Mutating a minibinder against a Sphingomonas DUF3617 domain-containing protein

Target sequence: MKRLVLIALALSGCGGQSTNESAGKTGEIDVTNASVAEVQAQTKAAGAAMRFDPGQWRTTIEVLEADIPGLPPQMAGEMKRRMLQKSTVSSCMTPEQAANPNEDLFAGKSGNCRFDRFTMKDGKVDAAMTCAGDGSGAGAAKIAMTGTFDKRRFELENRIEAAGPGAAQAMKMRSRVTGERTGDCA

Starting binder sequence: MFSALLSLIPDIILPQRRVVERMLRAMEDEDTDPEEILDAFDDAVEEFGESVEDAIRSILRRK

The predicted pose of the binder on its target:
Amino acid sequence: MKRLVLIALALSGCGGQSTNESAGKTGEIDVTNASVAEVQAQTKAAGAAMRFDPGQWRTTIEVLEADIPGLPPQMAGEMKRRMLQKSTVSSCMTPEQAANPNEDLFAGKSGNCRFDRFTMKDGKVDAAMTCAGDGSGAGAAKIAMTGTFDKRRFELENRIEAAGPGAAQAMKMRSRVTGERTGDCA
Amino acid sequence: MFSALLSLIPDIILPQRRVVERMLRAMEDEDTDPEEILDAFDDAVEEFGESVEDAIRSILRRK
């Protein structure tokens, strides 16, 4: 009896990782060393608690940094100048769209990737992924996303480091995607 | 129940990874003209922005 109680306590998951049940109740996710499928299940469970308001939304996409190994300094300066341009999209989110989530987070394109961490709580997101290279052209990659959000705004900063086969240094890229509800749909 | 933020994670990450992979391929050939590298970067960033825009519009208009 005493030994069975100790085993049951070990199965309750010391360490504070979230579950599908807790994500559904709180809208919060906090996991480490998780598969894409595990994160996808928790994001689906959490979706009821983390909804954007419907309305007119404006989204801005920026490339903040691109570091290409071996690029001459003159070209790096020109590339940085070209990155100052922003891309902006405006679109209407209906109440029905706000209620109907995308069911397939990665569309099955995640076999080489795993989450080192995924935290989504207190209006903040922090995710890190490691992807294995496949040996033919796609090298190993490390991906990170951090940001803030609420029902009417989000700001996501995204970083990737990836190398081709045999490359001495990884290419780095940093981007920012910002969304904001601007009002009712026209 | 919809969460547009959670749907945006792969819709940003995957296009951004494609930019990096395209640039790494363009840099493989050491004889490539430097101006061709800059043009490839412009094209890849434009495709990244368009892919993210299409994904955002698809999420916002889906259903």

All structures here are computed, and every verdict on binding is drawn from those modelled interfaces rather than from measurement.

1. The first candidate carries Met1Gly and is predicted to bind better than the starting binder. Met1 rests against the target's Arg51, whereas glycine only grazes the target's Pro101. Further along, binder Leu24 gains contact with target Ala170 and binder Met27 forms a backbone hydrogen bond to target Gln169, while binder Val45 leaves target Val63. Removing a terminal side chain may let the binder settle differently, though the local contacts do not explain the gain. This candidate becomes the parent sequence.

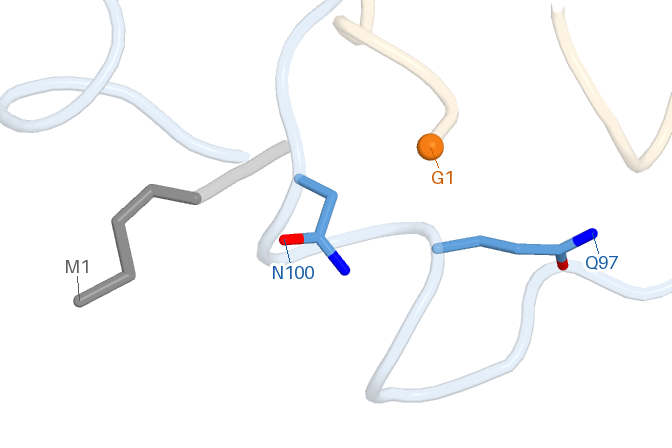
Met1Gly near target Gln97 and Asn100, with the old binder overlaid on the new pose, the old side chain in gray, the new in orange and target residues in blue. Dashes in these pictures mark polar contacts in a single prediction; the description keeps to bonds found in a majority of the models.

2. With Leu6Phe, Gln16Asp and Arg62Gly, the binder is predicted to bind far worse and cannot be placed reliably on the target. In the parent sequence, Leu6 lies against target Thr43 and Met120, and Arg62 has no lasting contact. Gln16 hydrogen-bonds to the target's Ser175 and to the backbone of its Asn158 and Met173. Aspartate is shorter, charged and lacks the amide donor, so it plausibly disrupts this network, although crowding by Phe6 could also contribute. The mutations are dropped.

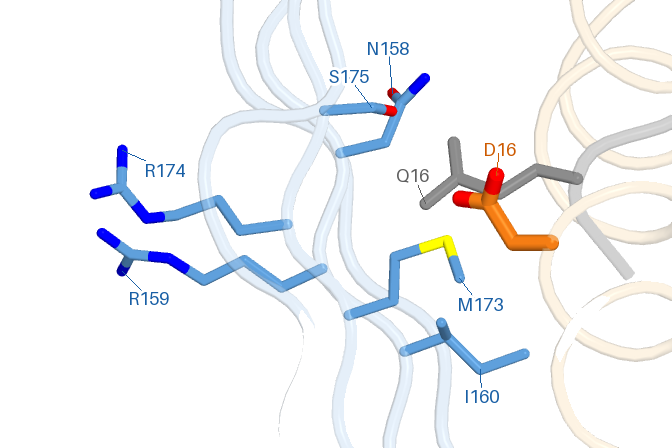
Gln16Asp beside target Asn158, Ile160, Met173 and Ser175.

3. Combining Val20Ile, Arg25Lys and Glu53Arg gives a much poorer predicted binder, again without a dependable pose. In the parent sequence, Val20 sits against the target's Ile160, Met171 and Met173, Glu53 hydrogen-bonds to its Ser87 and touches its Val89, and Arg25 makes no consistent contact. An extra carbon at a snug site or a charge reversal could each be disruptive, and this candidate cannot distinguish them. The parent sequence stays.

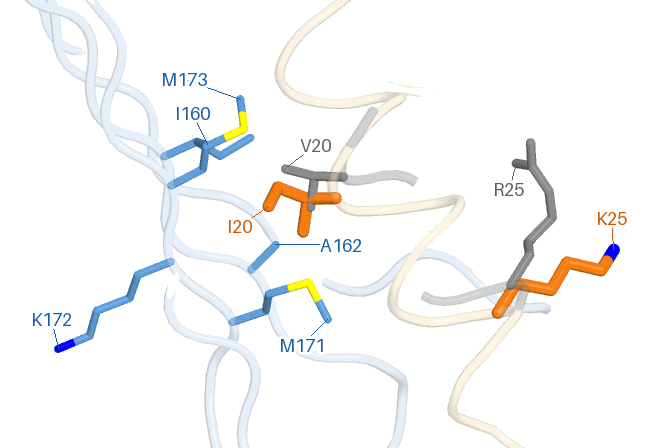
Val20Ile and Arg25Lys, with target Ile160, Ala162, Met171 and Met173.

4. The candidate bearing Gly49Phe, Val52Leu and Glu53Arg is predicted to bind better. Gly49, in the second helix, scarcely reaches target Ile61, but phenylalanine spreads over the target's strand residues Ile61, Val63, Gln85 and Ser87. Leu52 keeps valine's contact with Ile61, and Arg53 keeps glutamate's contacts with target Ser87 and Val89, so arginine is acceptable here in this setting. Covering bare strand surface with a ring is the likeliest benefit, though it is not tested alone. All three mutations enter the parent sequence.

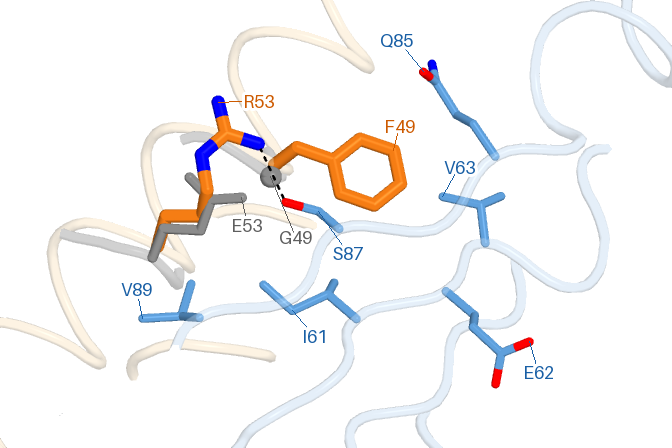
Gly49Phe and Glu53Arg by target Ile61, Val63, Gln85, Ser87 and Val89.

5. Ser58Ala alone makes a poorer predicted binder. The serine, late in the second helix, only brushes target Gln97, and alanine holds no contact. Nearby, the backbone hydrogen bond between binder Leu60 and target Met93 disappears, while other contacts come and go across the interface. The hydroxyl may help position the binder's tail, but the contacts offer no clear cause. Serine is retained.

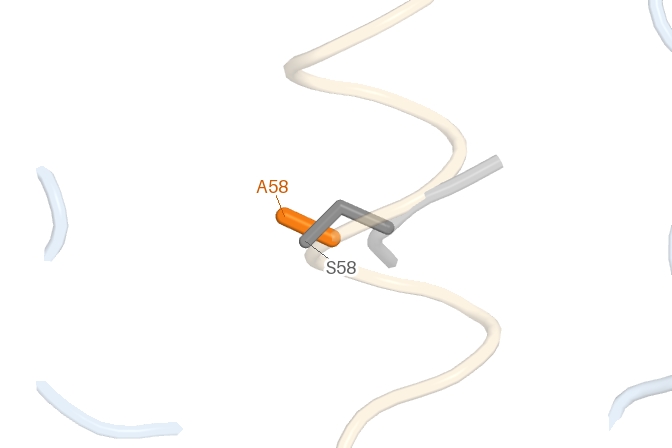
Ser58Ala, with no target residue near enough to be drawn.

6. Phe2Met, Met23Val and Leu60Arg together yield a better predicted binder. Phe2 lies on the target's helical Thr43 and Gly47. The flexible methionine instead reaches target Met50, Met120 and Phe149, a nonpolar group well suited to it, and forms a backbone hydrogen bond with Met50. Val23 keeps the contact with target Met171 and adds target Ile68. Arg60 gives up leucine's contacts with target Ser91 and Met93 and only skims target Gln97. The first helix's gains may outweigh that loss, and all three mutations are carried forward.

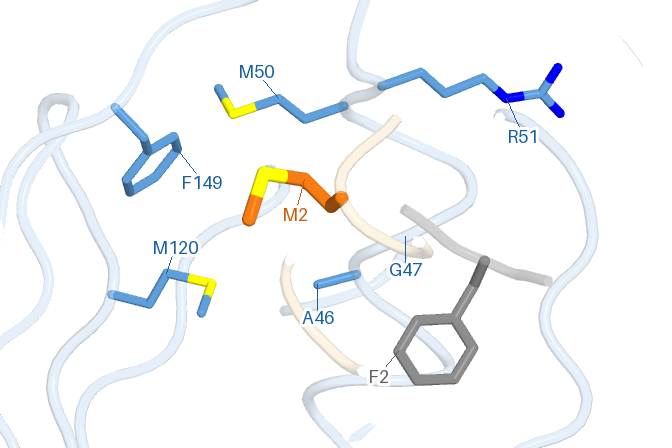
Phe2Met among target Gly47, Met50, Met120 and Phe149, with the old binder overlaid on the new pose.

7. A candidate with Met2Ile, Gln16Asp and Arg17Gln is predicted to bind far worse, and the model finds no trustworthy placement for it. The mutations put at risk Met2's nonpolar site, Gln16's hydrogen bonds and Arg17's contact with target Cys131 and Ile160. Gln16Asp has now accompanied a collapse twice, which makes it the leading suspect without excluding its partners. None is kept.

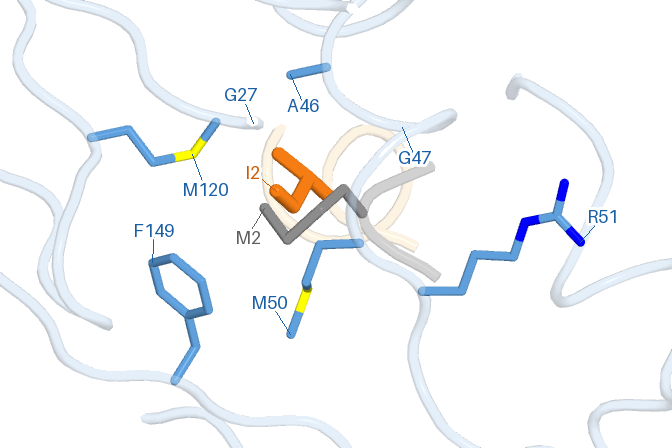
Met2Ile near target Met50, Met120 and Phe149.

8. Arg25Lys by itself leaves predicted binding about the same. Arginine only just reaches target Gln169, and lysine lightly touches Gln169 and target Ser136, so either basic side chain appears to suit this peripheral position. Since Glu53Arg is also tolerated, Val20Ile becomes the likeliest cause of the loss in candidate 3, although the parent sequence has changed since then. Arg25 stays.

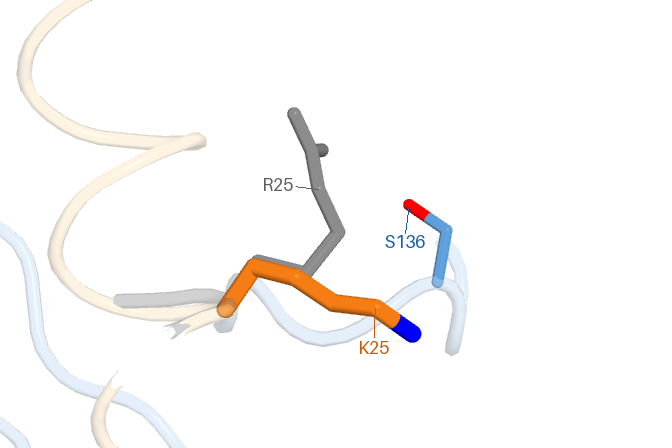
Arg25Lys beside target Ser136.

9. With Ala4Leu, Arg18Lys and Glu35Lys, the candidate is predicted to bind about as well as the parent sequence. Leu4 adds target Phe154 to alanine's contacts with target Phe52 and Met93. Lys18 no longer holds a positive charge near target Lys109, as Arg18 does, but Lys35 forfeits glutamate's salt bridge with target Arg82. Gains and losses may cancel, or each may matter little. The parent sequence is unchanged.

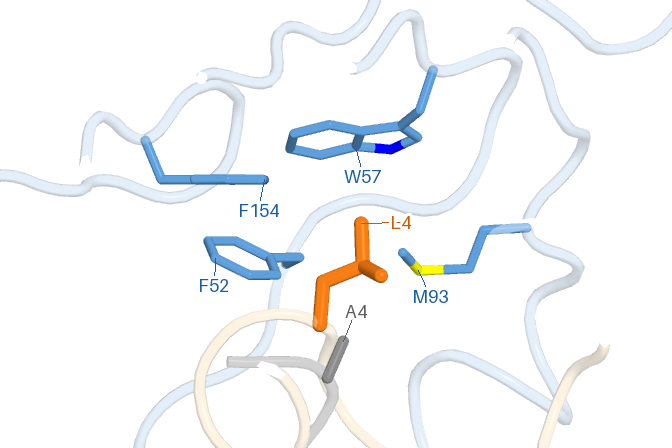
Ala4Leu among target Phe52, Trp57, Met93 and Phe154.

10. Leu14Glu, Gln16Asp and Leu38Phe produce a far poorer predicted binder. This time the contacts can be read. Asp16 still hydrogen-bonds to target Asn158 and Ser175, but loses the bonds to the target backbone and the close fit against its Ile160 and Met173. A carboxylate cannot donate to backbone carbonyls, which may explain why every Asp16 candidate fares so badly. Glu14 also largely loses leucine's contact with target Lys109, despite the opposite charge, and Phe38 loses target Met75. All three are discarded.

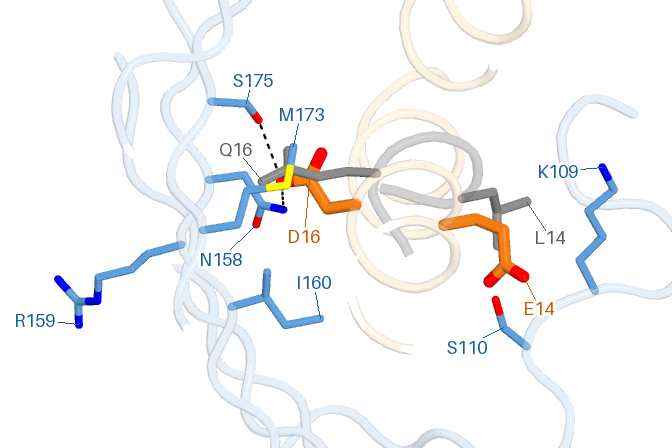
Gln16Asp and Leu14Glu, with target Lys109, Asn158, Ile160, Met173 and Ser175.

11. Predicted binding is essentially unchanged by Leu24Phe, Phe41Tyr and Arg62Tyr. Phe24 keeps leucine's contacts around target Ala162 and Gln169 and extends to the target's Ala138, Gly164 and Met171. Tyr41 trades target Met79 for target Ile68 and hydrogen-bonds to the backbone of target Met83. Position 62 goes from a faint touch on target Asn102 to no lasting contact. Larger side chains fit, but a broader footprint brings no evident net benefit, and the parent sequence stands.

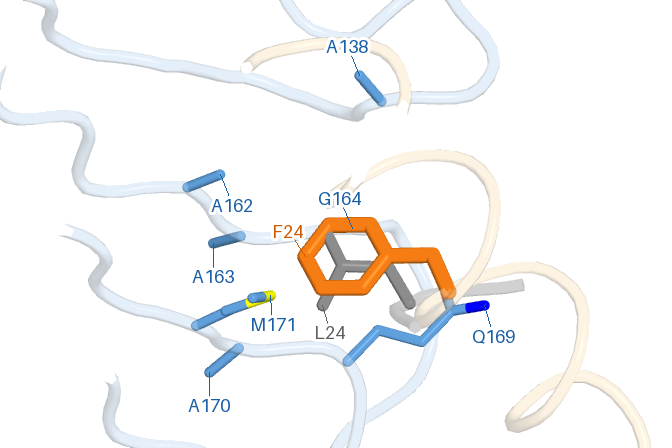
Leu24Phe against target Ala138, Ala162, Gly164, Gln169 and Met171.

12. The candidate with Arg17Asn, Phe48Met and Arg53Lys is predicted to bind worse. Phe48 spans the target's Ile61, Val63, Met173 and Ser175, whereas methionine merely grazes Ile61 and Val63. The short Asn17 keeps target Cys131 but exchanges target Ile160 for Ile143. Lys53 preserves arginine's contacts with target Ser87 and Val89. Loss of the broad aromatic face at position 48 seems the most likely cause, though Asn17 may share it. The mutations are not adopted.

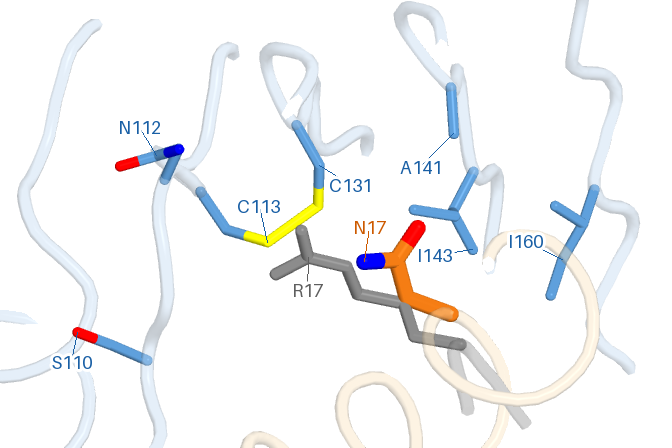
Arg17Asn near target Cys131, Ile143 and Ile160.

13. Introducing Leu5Phe, Leu24Tyr and Ile56Glu gives a candidate predicted to bind far worse, in a shifted pose. Leu5 nestles among target Phe52, Met120, Phe149 and Leu156. Phenylalanine keeps only Leu156 of these and moves toward target Phe154 and Val177, suggesting that the ring fits the original site poorly. Glu56 hydrogen-bonds to target Thr59 but loses target Ile61, placing a charge where isoleucine covers nonpolar surface. Tyr24 makes new hydrogen bonds to the backbone of target Ala162, Gly164 and Met171, yet these do not rescue the combination, which is set aside.

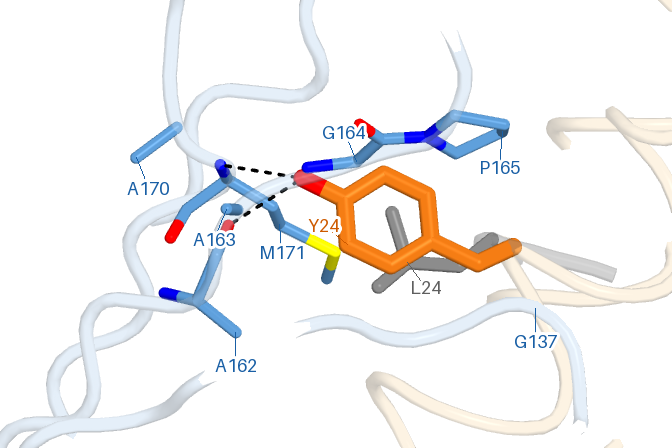
Leu24Tyr beside target Ala162, Gly164, Pro165 and Met171.

14. Met2Ile, Pro10Leu and Met27Val make a comparable predicted binder. Ile2 leaves methionine's site and only brushes target Thr43 and Pro101. Leu10 keeps target Phe106 but loses target Leu105, and Val27 largely withdraws from the target loops that Met27 touches. New contacts from binder Leu6 to target Val39 and Gln40 may compensate. Met2 thus seems dispensable, at least in this combination, which points further toward positions 16 and 17 in candidate 7. The parent sequence is kept.

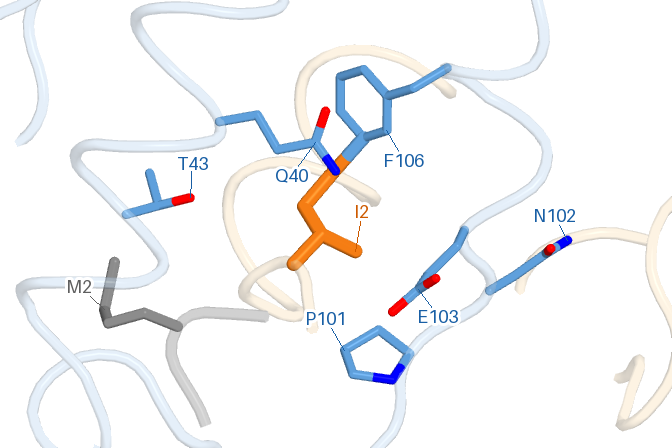
Met2Ile near target Thr43 and Pro101, with the old binder overlaid on the new pose.

15. With Val19Leu, Ile37Lys and Leu38Phe, the result is a poorer predicted binder. Leu19 adds target Met83 to valine's contact with target Met173. Lys37 abandons isoleucine's nonpolar partners, target Ile68 and Leu71, for target Met75, while Phe38 touches the same target helix residues as leucine. Binder Gln16 also loses its hydrogen bonds to target Asn158. Either that disturbance or the charge at position 37 could account for the decline, and the mutations are dropped.

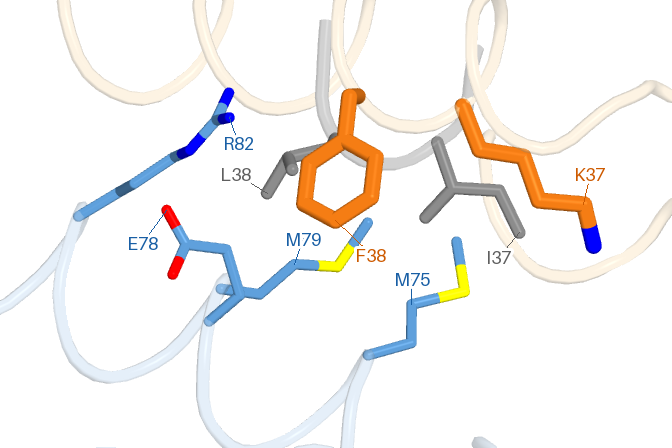
Leu38Phe and Ile37Lys by target Met75, Glu78, Met79 and Arg82, with the old binder overlaid on the new pose.

The best design overall is candidate 6, which carries Met1Gly, Phe2Met, Met23Val, Gly49Phe, Val52Leu, Glu53Arg and Leu60Arg. It is predicted to bind far better than the starting binder, with a confidently modelled interface.

Final binder sequence: GMSALLSLIPDIILPQRRVVERVLRAMEDEDTDPEEILDAFDDAVEEFFESLRDAIRSIRRRK

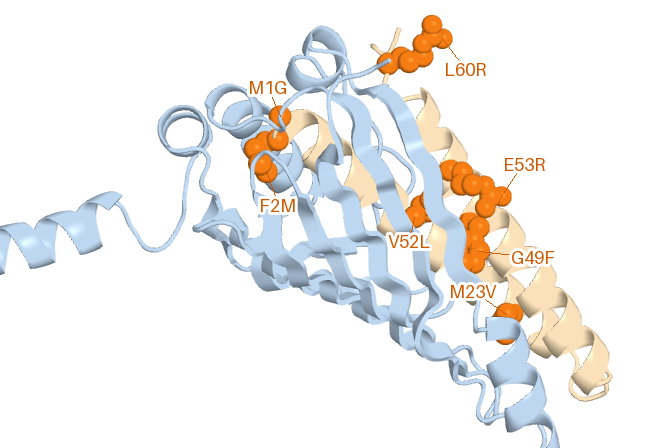
The final complex, with the target in pale blue, the binder in pale orange and side chains that differ from the start as orange spheres.

The predictions favor a mostly nonpolar interface built from both binder helices. In the first, aliphatic side chains at positions 5, 9, 12 and 13 cover target residues including Phe52, Met120, Met145 and Leu156, while Val20, Val23 and Leu24 lie along the target's Ile160, Met171 and Ala162. Between these groups, position 16 appears to need glutamine's reach and neutral amide to bond with target Asn158, Met173 and Ser175.

In the second helix, the predictions favor aromatic rings at positions 48 and 49 over target Ile61 and Val63, another at position 41 against target Met83, and aliphatic residues at positions 37, 38 and 56. Acidic residues at positions 35, 39 and 42 pair with target Arg82, though the one at position 35 seems replaceable. Glycine is preferred to methionine at position 1, and serine to alanine at position 58.

Aspartate at position 16 is the clearest thing to avoid. Extra bulk at positions 5, 20 and 38, charges at positions 14, 37 and 56, shorter side chains at position 17 and loss of the ring at position 48 also accompany poorer predicted binding, although each is seen only alongside other mutations.